The target is an HTH merR-type domain-containing protein from Streptococcaceae.

Target sequence: MNVKEVAKLAGISVRTLHHYDKIGLLVPTRNAWNDYRDYSDDDLDKLQQICFFKACGFPLTEIQHLLGSSTV

Starting binder: MSEKLRRYLFYFSFFGKSPERTARRLIRRAKREARKRGDDSPEAFRAVERRIKRGVEKIYEDFIKELEKEENQ

A model of the two together, with the target as the first chain:
């Protein structure tokens, strides 16, 4: 699923998804043919958790802590 | 169906339909990640648990309000 489809599904912006990728919170694989972001089912599950925590009022830094960001 | 309601359905699609079940899954995930870091403080777990439970209740209330709007239009 590409970034535009994911943004529409989750009700968030493409810019938000790019930010999550940049900070290491949600890092999709890249399509081998065109290098576009390719969100797997595991990525969508993690995105759902991110969105839920955000709706609960957690700031992104705490969400990274709770979800186990690989960078921090 | 409104975009806001679609967003709430996305929130609940993988965790079941009850706020208690949803909160339990999120708490379990947070505990697992804290254990990986060696951050096992019982007090820290209680604080996170309370915040998740309160947040889930608020999201569920907002979801019910959105459903009522769809029925009453």
């Amino acid at each position: 699923m590409n970034v535009k489809e994911v943004a529409k599904l989750a009700g968030i912006s493409v810019r938000t998804l790019h930010h999550y990728d940049k900070i290491g919170l949600l890092v999709p694989t890249r399509n081998a043919w065109n290098d576009y972001r390719d969100y797997s089912d595991d990525d969508l599950d993690k995105l759902q958790q991110i969105c839920f925590f955000k709706a609960c009022g957690f700031p992104l830094t705490e969400i990274q802590h709770l979800l186990g960001s690989s960078t921090v | 169906m409104s975009e806001k309601l679609r967003r709430y359905l996305f929130y609940f699609s993988f965790f079941g339909k009850s706020p208690e079940r949803t909160a339990r899954r999120l708490i379990r995930r947070a505990k697992r990640e804290a254990r990986k870091r060696g951050d096992d403080s019982p007090e820290a777990f209680r604080a996170v648990e309370r915040r998740i439970k309160r947040g889930v209740e608020k999201i569920y209330e907002d979801f019910i309000k959105e459903l009522e709007k769809e029925e009453n239009q």

Every structure and binding effect described here is predicted by computer, and none has been measured in a lab.

The first mutant changes R to E at position 51, G to Y at 55 and V to A at 56. When you put these into the binder, predicted affinity falls. Binder R51 had rested on target F58 and formed a salt bridge with target E62, while binder V56 touched target F52. A glutamate could repel E62, but the mutant has no reliable modeled placement to check that against.

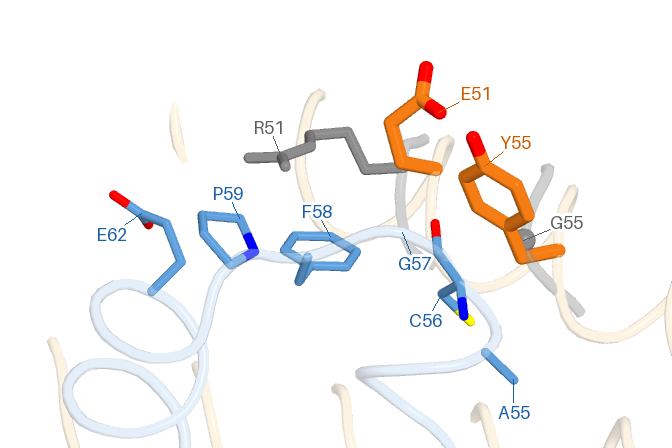
R to E at position 51 and G to Y at 55 near target C56, F58 and E62, with old side chains gray, new ones orange and target residues blue. The close-ups each come from a single predicted structure, whose polar contacts are dashed; the discussion ignores those that don't recur across predictions.

Under Y to K at position 11, T to I at 22, R to T at 29 and R to H at 37, the interface is expected to be about as strong as before. Binder K11 and I22 still reach target F52, and binder T29 keeps a hydrogen bond to target Q49. Position 37 lets go of target H65, a loss this combination seems to tolerate. The starting binder remains the working design.

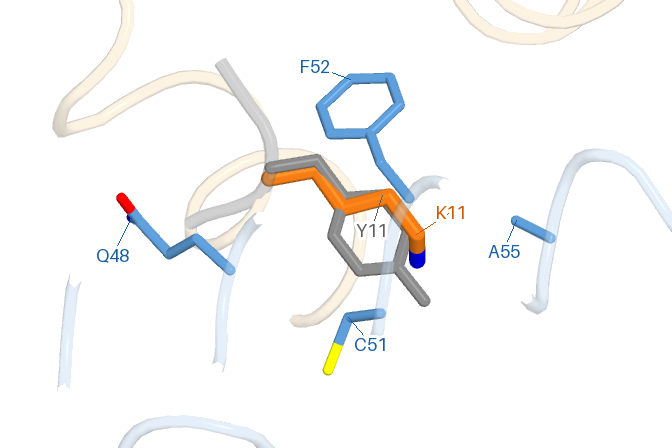
Y to K at position 11, beside target Q48, C51, F52 and A55.

For the mutant with R to Y at position 7 and V to W at 56, the computed binding is worse. Binder R7 had hydrogen bonded to the backbone of target G11, and tyrosine may not reproduce that bond. Tryptophan may also be too bulky where valine met target F52. Both ideas are guesses, since the mutant cannot be placed with confidence.

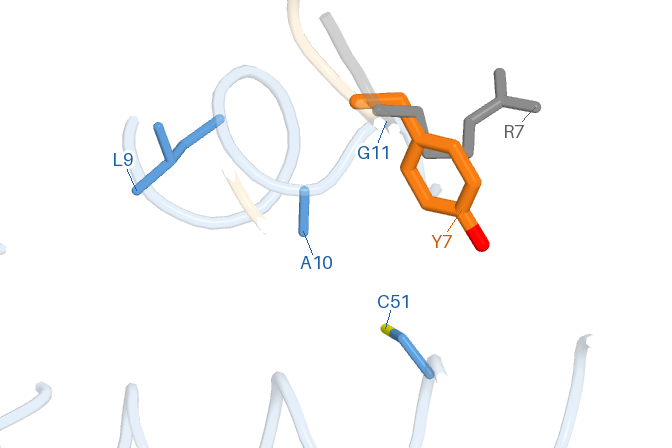
R to Y at position 7, near target L9, A10 and G11.

In this model, R to W at position 29 with R to L at 51 appears to leave the binder worse at binding. The two arginines had supplied hydrogen bonds to target Q49 and the L67 backbone, plus the salt bridge to target E62. Greasy replacements seem poorly suited to those jobs, though no dependable complex emerges to show their contacts.

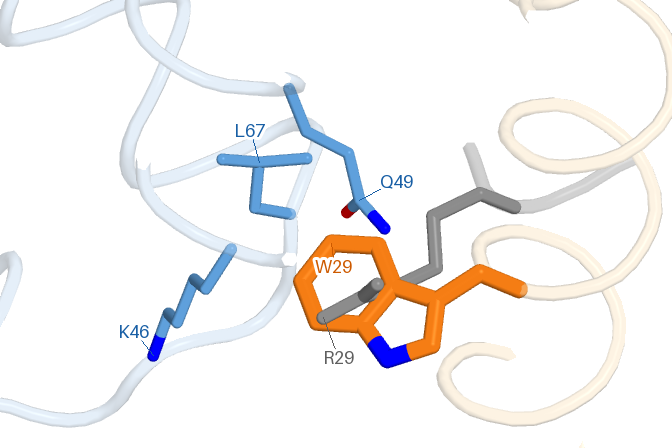
R to W at position 29, with target K46, Q49 and L67.

The modeled complex suggests that S to A at position 13, F to W at 14 and I to L at 52 leave binding about level with the working design. Binder W14 settles against target L9, L44 and Q48, and binder L52 adds target F52 and C56 to its neighbors. However, binder positions 10 and 13 lose hydrogen bonds to target Q48, so gains and losses may cancel. These mutations are not kept.

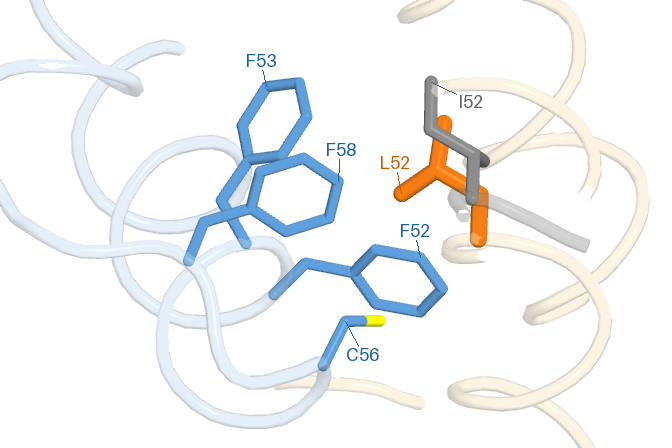
I to L at position 52, among target F52, F53, C56 and F58.

When you put F to T at position 10 and E to T at 33 into the binder, predicted affinity drops. Binder F10 had spanned target L9, A10, L47 and Q48, while binder E33 lay along target L66 to G68. Threonine is probably too short to cover as much surface, but this mutant's position on the target is uncertain.

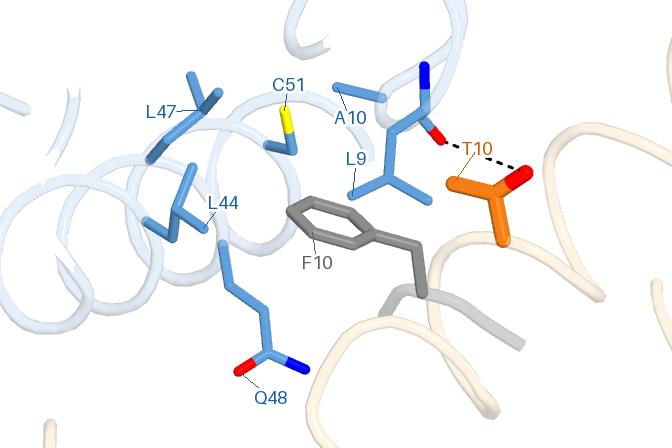
F to T at position 10, facing target L9, A10, L47 and Q48.

Under E to Q at position 3, Y to M at 11, F to Y at 14 and K to E at 53, the modeled interface becomes stronger. Binder Q3 and Y14 turn glancing contacts into packing against target G11 and L44, respectively. Binder M11 preserves the contacts with target Q48, C51 and F52, and position 53 still has no steady partner. The closer fit may help, though no single mutation can take the credit. All four enter the working design.

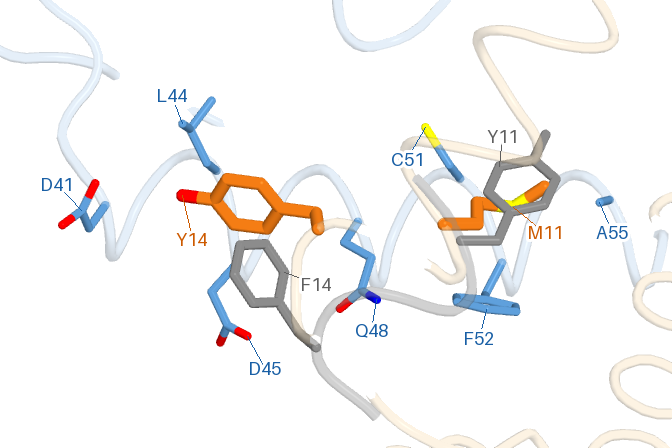
Y to M at position 11 and F to Y at 14, near target L44, Q48, C51 and F52.

The mutant with M to F at position 11 and R to F at 51 is predicted to bind worse. A rigid ring replaces the flexible methionine against target C51 and F52, and another removes the charge that paired with target E62. Either could hurt, and there is no trustworthy new structure to help decide.

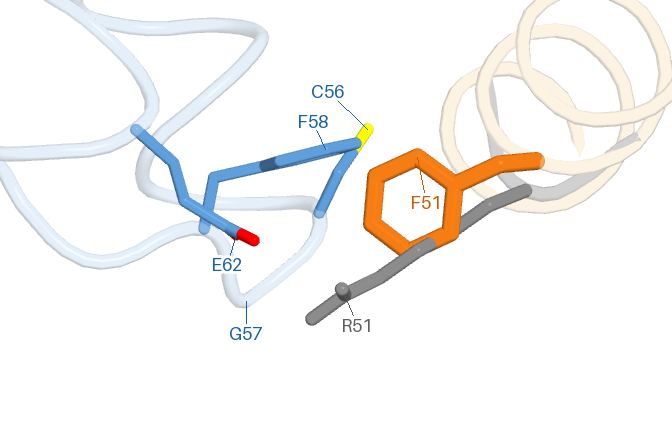
R to F at position 51, overlaid on the earlier design's pose near target G57, F58 and E62.

In this model, Y to R at position 14 with T to I at 22 appears to make the binder better at binding. Position 14 trades packing on target L44 for a salt bridge with target D45. Position 22 stays on target F52, now with a fully hydrophobic side chain that should suit the ring. Elsewhere, binder R6 reaches target G11 and binder R37 gains a hydrogen bond to target H65. Both mutations carry forward.

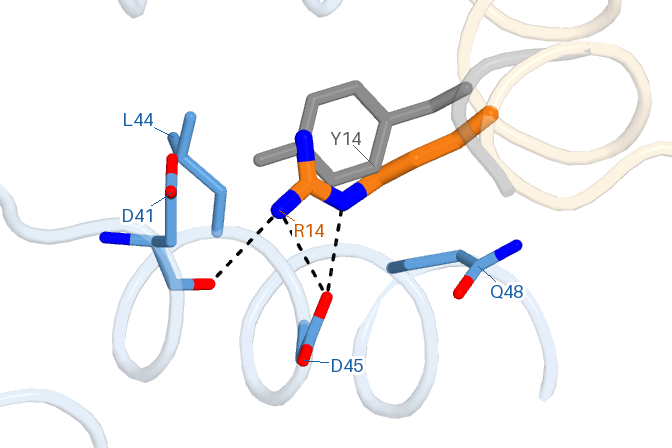
Y to R at position 14, beside target D41, L44, D45 and Q48.

The modeled complex suggests that F to M at position 15, E to L at 33 and I to L at 59 loosen binding relative to the working design. Position 15 shifts from target D45 to Q48 and F52, and binder R25 loses its salt bridge to that same aspartate. Binder L33 picks up target H65 but gives up L67 and G68. The new contacts apparently do not repay the losses.

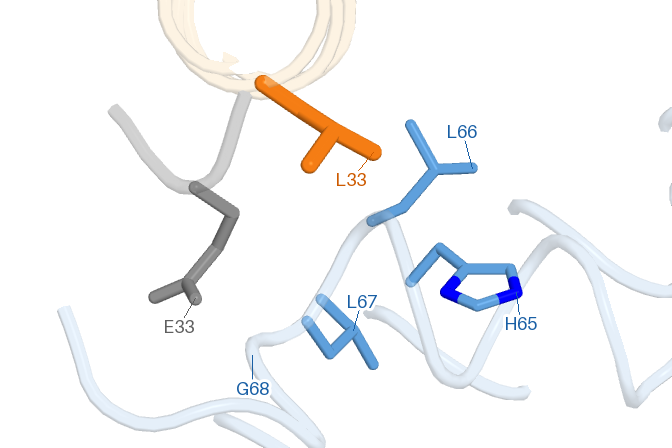
E to L at position 33, along target H65, L66, L67 and G68.

Put F to L at position 12 and R to F at 29 into the binder, and computed affinity falls. Binder L12 only grazes target F52, where the larger phenylalanine had packed. Binder F29 still touches target L67, but its ring cannot make arginine's hydrogen bonds to that residue's backbone or to target Q49. Either loss could contribute.

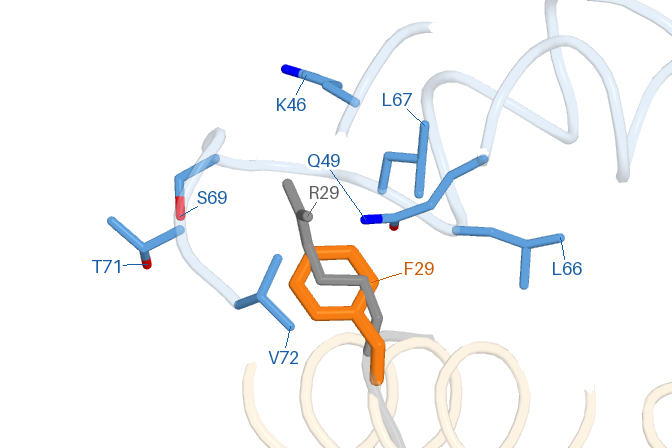
R to F at position 29, near target K46, Q49, L66 and L67.

Under F to Y at position 15 and E to Y at 70, the interface is predicted to strengthen. Binder F15 had simply leaned on target D45, whereas tyrosine hydrogen bonds to it and also rests on target Q48. Position 70 has no lasting target contact either way, so the added hydroxyl at 15 is a plausible explanation, though it is not tested alone. The working design takes both mutations.

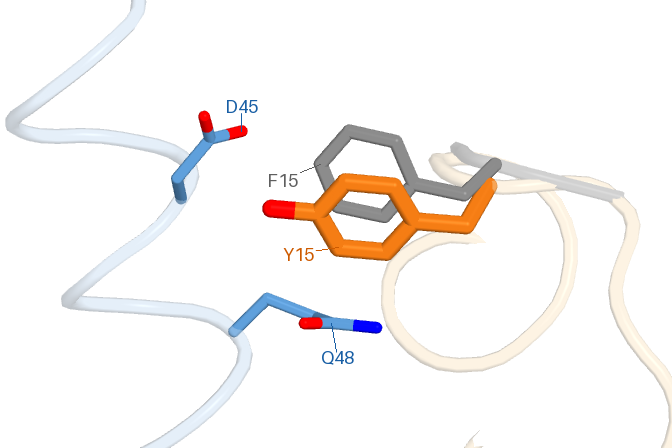
F to Y at position 15, with target D45 and Q48.

For the mutant with F to I at position 12 and I to L at 59, modeled binding is far worse. Binder I12 loses target F52 and merely brushes Q48, while binder L59 moves from target A55 and C56 onto F52. This again hints that position 12 benefits from a ring, but leucine at 59 has also appeared in an earlier setback.

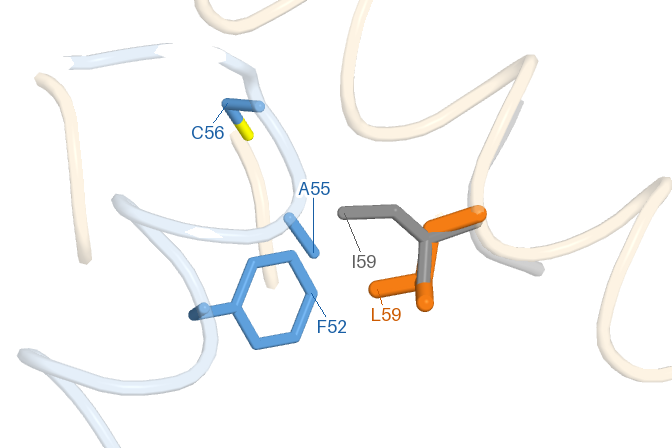
I to L at position 59, beside target F52, A55 and C56.

In this model, R to Y at position 37 with R to N at 51 appears to leave the binder much worse at binding. Binder R37 had hydrogen bonded to the backbone of target H65, and binder R51 had engaged target F58 and E62. Asparagine lacks arginine's reach and charge, which may matter, but the new contacts cannot be modeled reliably.

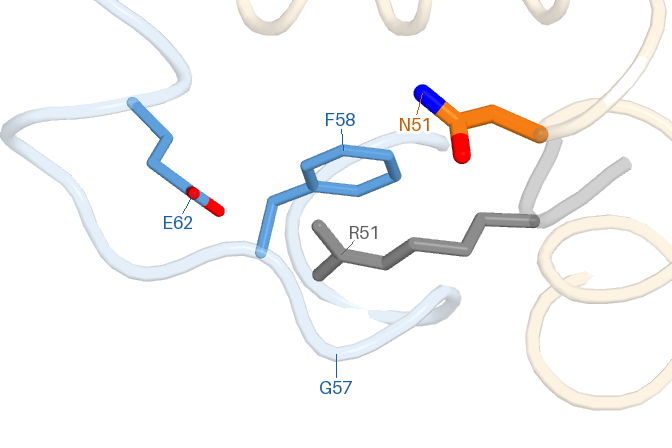
R to N at position 51, overlaid on the earlier design's pose beside target G57, F58 and E62.

The modeled complex suggests that R to K at position 7 and R to H at 29 weaken binding. Binder K7 keeps the positive charge but loses the hydrogen bond to the target G11 backbone. Binder H29 stays against target L67 without bonding to it or to target Q49. Both replacements may lack the reach for those bonds.

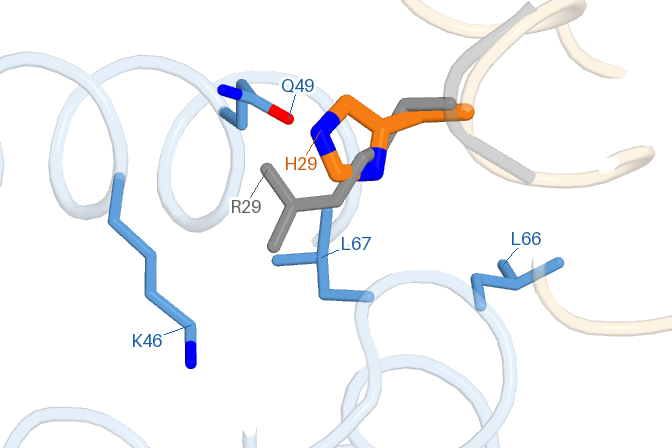
R to H at position 29, facing target K46, Q49, L66 and L67.

When you introduce R to A at position 6 and R to Y at 29, predicted affinity falls sharply. Binder A6 no longer rests on target G11. Binder Y29 lies against target Q49, but arginine's hydrogen bonds and its contact with target L67 are gone. Binder R14 also loses a salt bridge to target D41, so the cost may be spread over several sites.

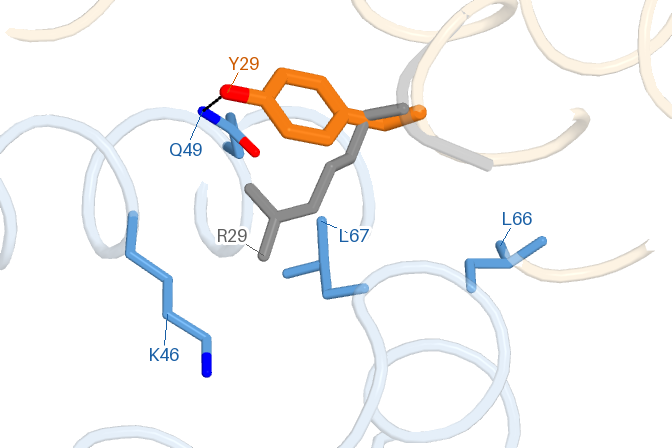
R to Y at position 29, among target K46, Q49, L66 and L67.

Under R to Q at position 29, E to Q at 33 and I to A at 59, the computed interface grows stronger. Binder Q29 gives up arginine's hydrogen bonds, so they are not essential, and it removes a positive charge close to target K46. Binder Q33 keeps target L66 to G68, binder A59 only skims target A55, and binder F10 gains target C51. Reduced repulsion may help, but F, H and Y at 29 removed that charge too, so the contacts do not fully explain the gain. All three mutations are kept.

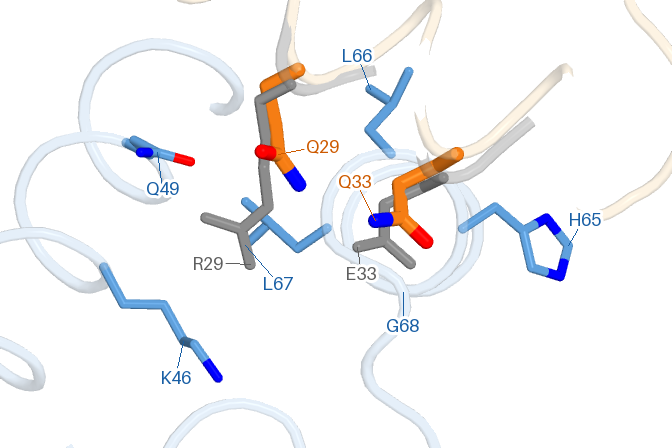
E to Q at position 33 and R to Q at 29, near target K46, Q49 and H65 through G68.

The mutant with Y to P at position 15, I to D at 22 and L to Q at 26 is expected to bind far worse. Binder P15 loses target D45 and Q48. Binder D22 leaves target F52, and binder Q26 abandons target Q49, F52 and F53 for L67. Charged and polar side chains probably make poor partners for those rings, and binder F12 slips off target F52 as well.

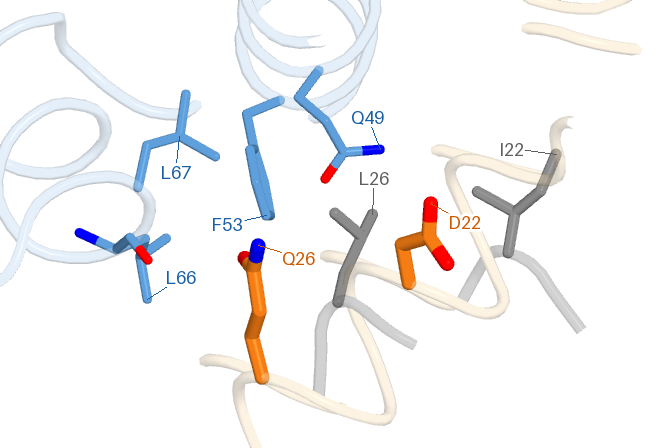
L to Q at position 26 and I to D at 22 near target Q49, F53, L66 and L67, with the old binder overlaid on the new pose.

The best design overall is therefore the working design that gained Q29, Q33 and A59. It also carries Q3, M11, R14, Y15, I22, E53 and Y70 from earlier mutants. Its interface is modeled with confidence, and it is predicted to bind far better than the starting binder.

Final binder: MSQKLRRYLFMFSRYGKSPERIARRLIRQAKRQARKRGDDSPEAFRAVERRIERGVEKAYEDFIKELEKYENQ

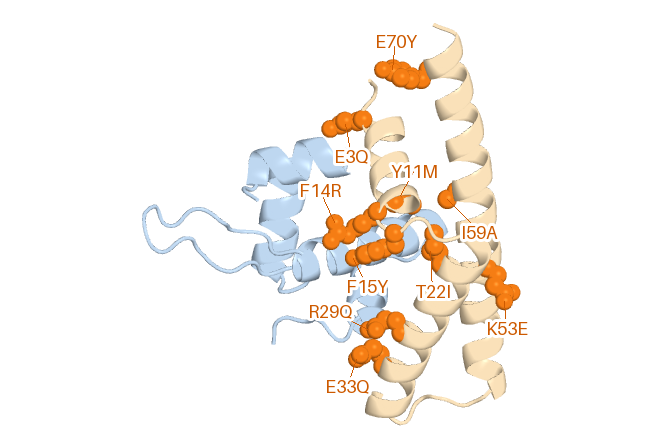
The whole final complex, with the target pale blue, the binder pale orange and side chains that differ from the start as orange spheres.

So what does this target want? The predictions favor hydrophobic cover for target C51, F52, F53 and F58, supplied by binder M11, F12, I22, L26, V48, I52 and V56. Alongside them, the large ring of binder F10 spans target L9, A10, L47 and Q48. At the polar edge, they favor a positive charge at binder position 14 and a hydrogen-bonding ring at 15, both facing target D45.

Long side chains appear to suit the remaining edges: binder R7 at the target G11 backbone, Q33 along target L66 to G68, R37 on target H65 and R51 on target F58. Every mutant that replaces R51 fares worse, although its salt bridge is absent from the final model. Glutamine at binder position 29 and alanine at 59 are favored in combination with Q33, despite making little contact.

The predictions argue against rings at binder position 29, leucine at 59, smaller side chains at 10 or 12, and making 22 and 26 charged or polar together. Because every mutant changes several residues at once, each of these preferences remains an inference from combinations.